User: A phenylalanine on this target, a peptidase C39 domain-containing protein, lies against both the first and third helices of a 66-residue minibinder.

The target sequence is: MKKLNIPFIKNRGSECGQACVAMMIKYFKPNFEPDFDEFNKIIHHKNGMATFPPQNAILLDHYGIKTMSYSSDSIMTSSEDFDQFRRWFGKDFDYEMKSVDLPSFDWMVKEFRSKKLFIQKETTFEELIDLFEQGFLVCIPINWNILNDKSGSYDGHFVILTEVNNNKILIHDPNTGPFVEYDSDLLKKSWELPPVADDFFVAFGLK

The starting binder is: EDEEDEEFEELFERLAEIVEEVLEEYGDDATEEELVDRVYERLREEGVSPDFSDMVIRALIRYFSQ

How do they meet?

Reply: That residue, target Phe136, forms a nonpolar patch with Phe204, covered by binder Phe12, Val56, Ala59 and Leu60. Nearby, binder Ser53 hydrogen-bonds to target Gln134. All structures and outcomes here are computed, not measured.

User: What does M55V do in the binder's third helix?

Reply: Predicted binding is weaker. Binder Met55 nestles among target Tyr70, Lys121, Thr123, Glu127 and Leu131, and its backbone hydrogen-bonds to Tyr70. The valine variant cannot be placed reliably, perhaps because a short, branched side chain cannot span that pocket.

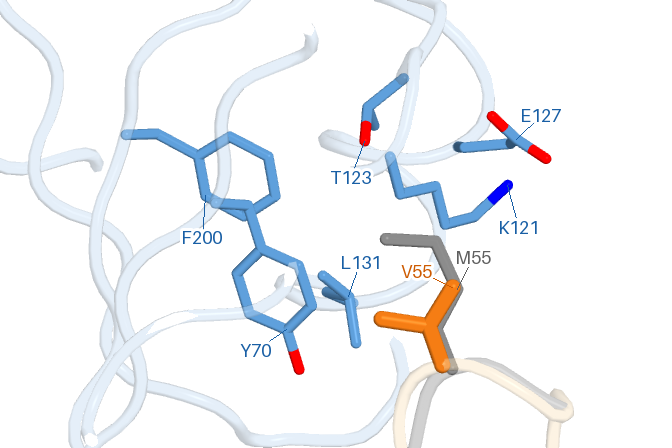
M55V is shown with the old side chain gray, the new one orange, and target residues, including Tyr70 and Leu131, blue. Dashes in these pictures mark polar contacts in a single prediction; only those that persist from model to model count as bonds in the text.

User: And M55T at the same position?

Reply: This too is expected to be a weaker binder than the start. Methionine's packing gives way to an uncertain binding arrangement. Threonine is shaped like valine but more polar, so lost reach is a plausible common cause.

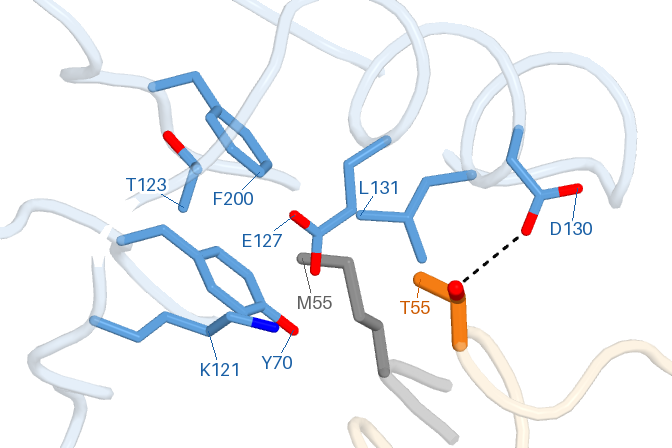
M55T appears with target Tyr70, Glu127 and Leu131.

User: What about Y63Q, further along that helix?

Reply: The substitution is predicted to be harmless, with no real gain. Like tyrosine, glutamine rests against target Lys66 and Phe204, and it adds a hydrogen bond to the backbone of target Thr67. That bond may offset losing the ring. The start remains the running best.

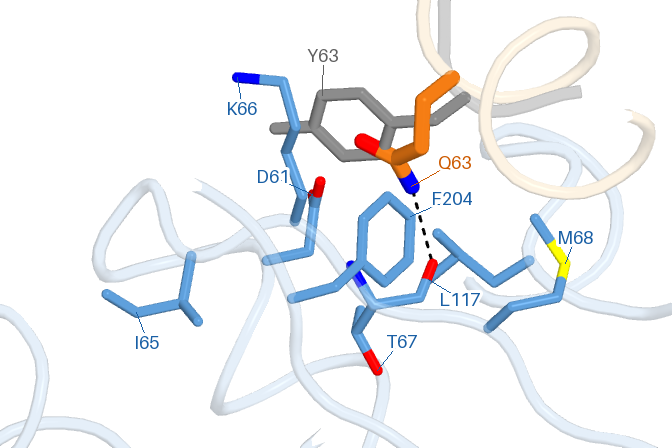
Y63Q is drawn with target Lys66, Thr67 and Phe204.

User: How does A59W, also in the third helix, fare?

Reply: It is predicted to be harmful. Binder Ala59 sets its methyl group against target Met68, Phe136 and Phe204, whereas the tryptophan variant has no dependable placement. There is probably too little room for the bulky rings.

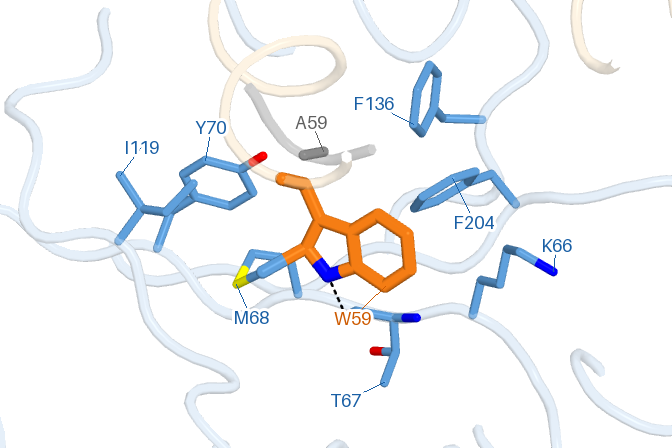
A59W is shown near target Met68, Phe136 and Phe204.

User: What happens with two loop substitutions together, E1R and P50H?

Reply: Predicted binding is stronger, and this variant becomes the running best. Neither original residue has a steady target contact; binder Arg1 now grazes target Lys207, and binder His50 brushes target Gln134. Meanwhile, binder Ser53 and Met55 each lose a hydrogen bond, to target Gln134 and Tyr70 respectively, and binder Ala59 leaves target Met68. These contacts do not explain the gain, and neither substitution can be credited alone.

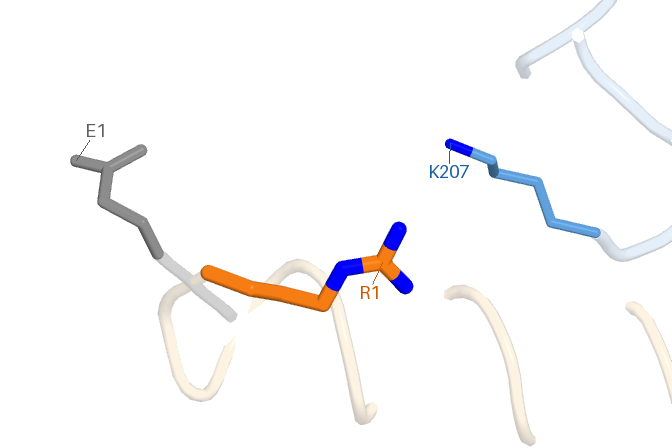
E1R appears with target Lys207.

User: With those carried forward, what does R62L do in the third helix?

Reply: The variant is expected to be a weaker binder. Binder Arg62 hydrogen-bonds to the backbone of target Phe118 and leans on Ile119. Leucine touches target Met68, Lys116 and Ile119, but its side chain cannot donate that bond, and the added packing apparently does not compensate.

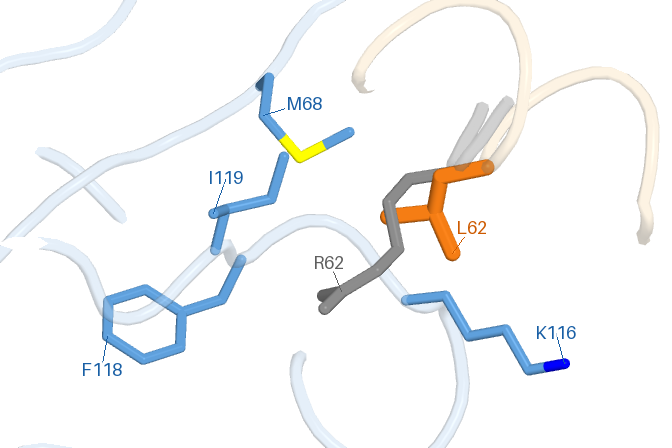
R62L is drawn with target Met68, Lys116, Phe118 and Ile119.

User: And E13W, in the first helix?

Reply: Binding is predicted to weaken. Binder Glu13 lies against target Leu206, but with tryptophan the binder's position becomes uncertain. A nonpolar neighbor does not guarantee room for a large ring, though the cause here is unclear.

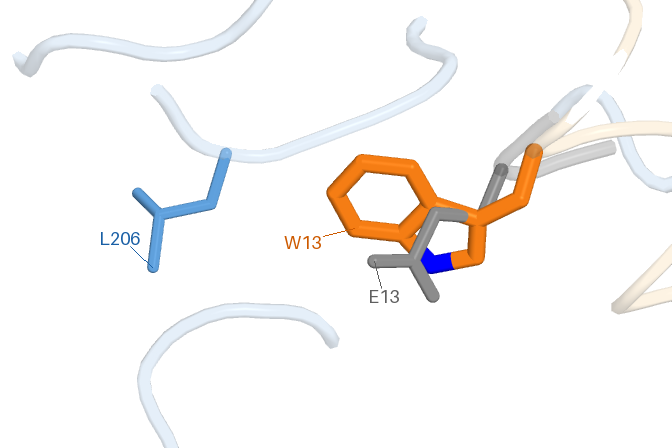
E13W is shown beside target Leu206.

User: What about combining M55S and Y63I in the third helix?

Reply: Predicted binding is far weaker. In the running best, binder Met55 occupies its pocket, while binder Tyr63 hydrogen-bonds to target Asp61 and touches Lys66, Leu117 and Phe204. The variant yields no trustworthy complex. Serine's shortness fits the earlier results at position 55, but isoleucine may contribute too.

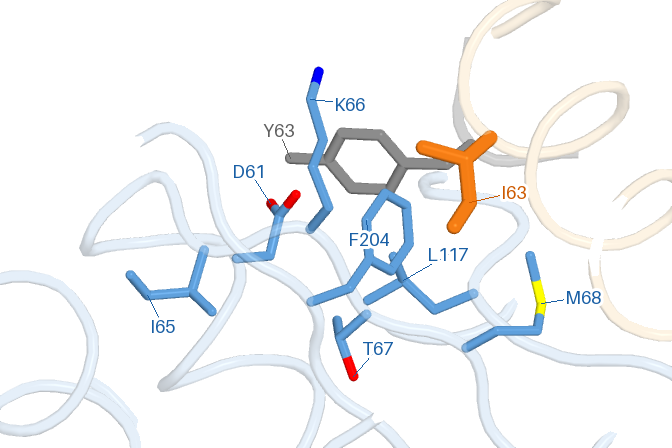
Y63I appears with target Asp61, Lys66, Leu117 and Phe204.

User: How about S53E, in the loop before that helix?

Reply: It is predicted to be very harmful. Binder Ser53 hydrogen-bonds to target Asp130 and, through its backbone, to Gln134. The glutamate variant cannot be positioned with confidence. A longer, negatively charged side chain would plausibly crowd this spot and repel Asp130.

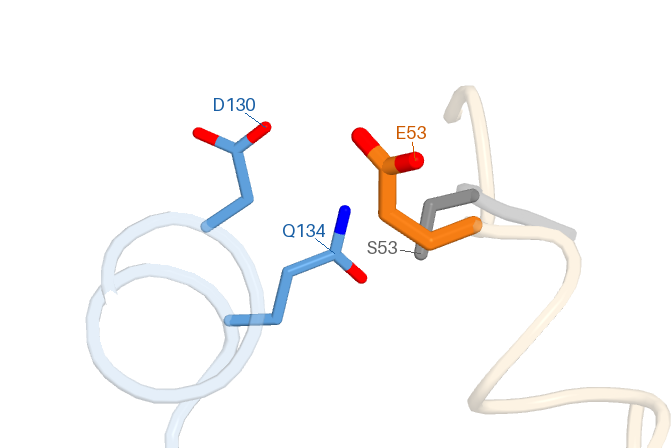
S53E is drawn with target Asp130 and Gln134.

User: What does F12I do in the first helix?

Reply: This variant is expected to be a far stronger binder and becomes the running best. Binder Phe12 touches target Phe136, Gly205 and Leu206; isoleucine keeps only Phe136. Elsewhere, binder Asp2 and Asp5 gain hydrogen bonds to target Asn5, and Asp5 settles against target Tyr27, while binder Gln66 loses its bond to the backbone of target Lys115. The more compact side chain may let the helix's beginning sit closer to the target.

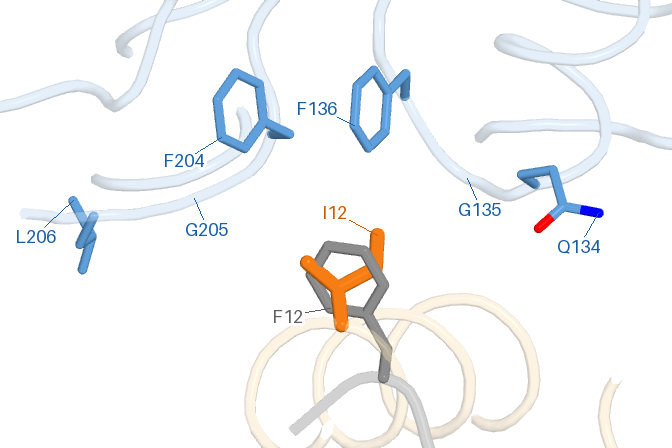
F12I is shown with target Phe136, Gly205 and Leu206.

User: Building on that, what about V56A in the third helix?

Reply: Predicted binding is again far stronger, making this the running best. Binder Val56 touches target Gln134 and Phe136, while alanine touches just Phe136. Binder Ser53 trades a hydrogen bond with target Asp130 for one with Gln134, binder Asp5 gains one to target Tyr27, and binder Met55 reaches target Phe200, although binder Ala59 leaves Phe136. Removing bulk seems to let the surrounding residues fit better.

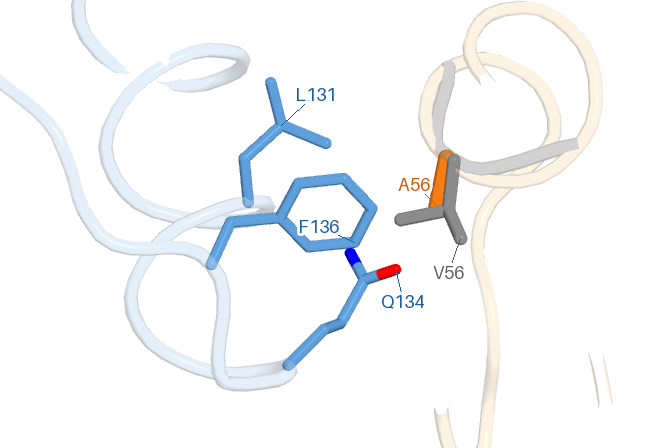
V56A appears with target Leu131, Gln134 and Phe136.

User: And D37E, in the second helix?

Reply: Predicted binding is essentially unchanged, so the substitution is not carried forward. Neither residue makes steady contact with the target, and both carry the same charge.

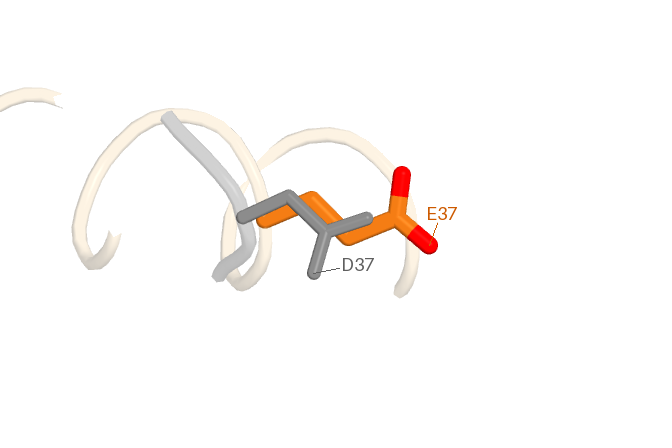
D37E is shown with no target residue close enough to draw.

User: What comes of A16E in the first helix?

Reply: The substitution is predicted to be harmful. Binder Ala16 has no steady target contact, and glutamate adds a salt bridge to target Lys66. However, binder Met55 loses target Thr123 and Phe200, and binder Ser53 switches a hydrogen bond from target Gln134 back to Asp130. The new charge pair may come at the cost of the fit elsewhere.

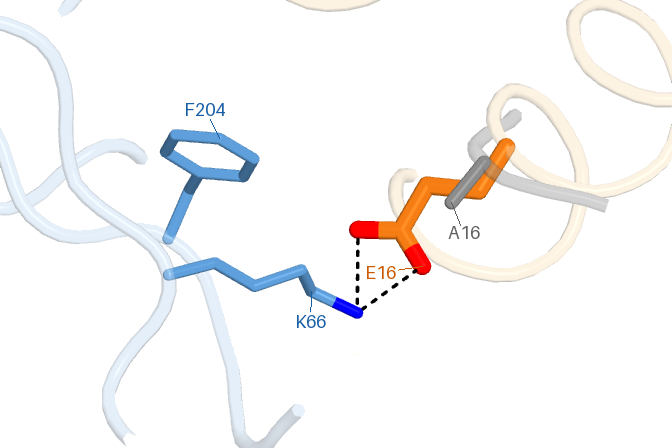
A16E is drawn with target Lys66 and Phe204.

User: Returning to binder position 12, what does I12M do?

Reply: A weaker binder is expected. In the running best, binder Ile12 touches target Gly135, Phe136 and Phe204; methionine retains only Phe136, and binder Met55 loses target Tyr70 and Thr123. Taken with the phenylalanine comparison, this suggests that a compact, branched side chain suits the spot better than a longer one.

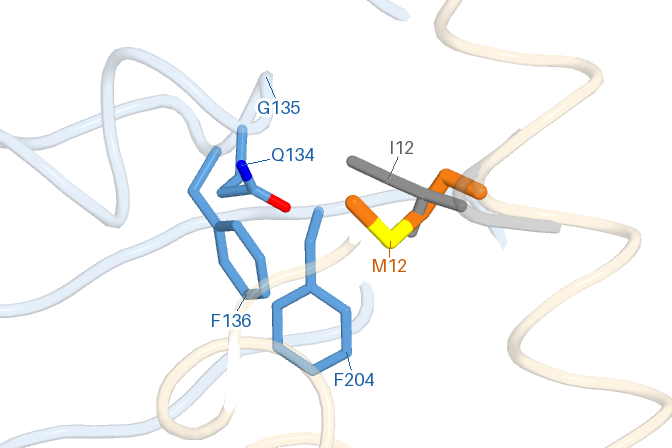
I12M appears with target Gly135, Phe136 and Phe204.

User: What about D5H, early in the first helix?

Reply: Binding is predicted to be far weaker. Binder Asp5 hydrogen-bonds to target Tyr27 and to both the side chain and backbone of target Asn5. Histidine still touches both residues but keeps only the backbone bond. Binder Arg1, Phe8 and Glu9 also lose packing with target Tyr27, Gln134 and Phe28, respectively. The carboxylate probably secures this end by accepting hydrogen bonds in a way histidine cannot match.

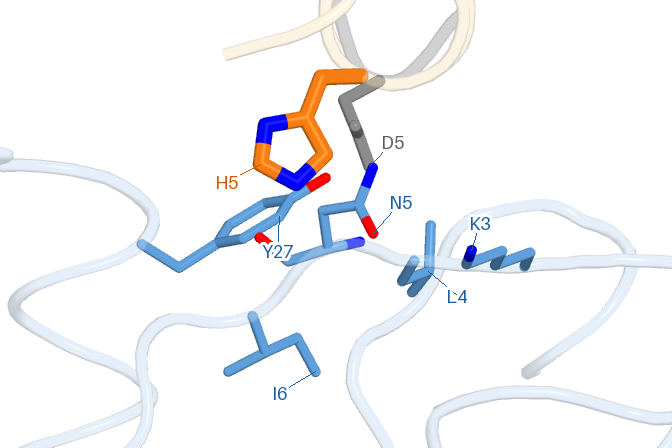
D5H is shown with target Asn5 and Tyr27.

User: Which design comes out best overall?

Reply: The variant carrying E1R, F12I, P50H and V56A, which is expected to be a far stronger binder than the start and has a confidently modelled interface.

Its sequence is: RDEEDEEFEELIERLAEIVEEVLEEYGDDATEEELVDRVYERLREEGVSHDFSDMAIRALIRYFSQ

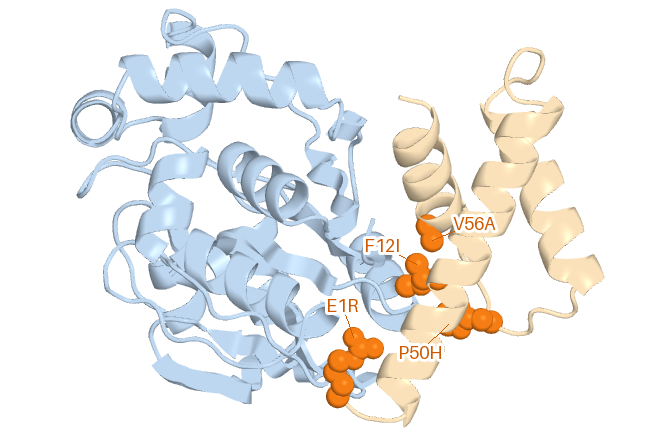
The whole final complex has the target in pale blue and the binder in pale orange, with side chains that differ from the start as orange spheres.

User: So what does this target want from a binder?

Reply: The predictions favor compact nonpolar side chains around target Phe136 and Phe204: isoleucine at binder position 12 and alanine at 56 and 59. The pocket by target Tyr70 and Leu131 instead favors the long, flexible binder Met55. For polar contacts, they favor binder Asp5 against target Asn5 and Tyr27, a small serine at binder position 53 beside target Gln134, and arginine over leucine at 62. Binder Arg1 and His50 are supported only as a pair, while position 63 tolerates glutamine and 37 glutamate.

The predictions argue against shortening binder Met55, and against tryptophan at binder positions 13 or 59, glutamate at 16 or 53, and histidine at 5.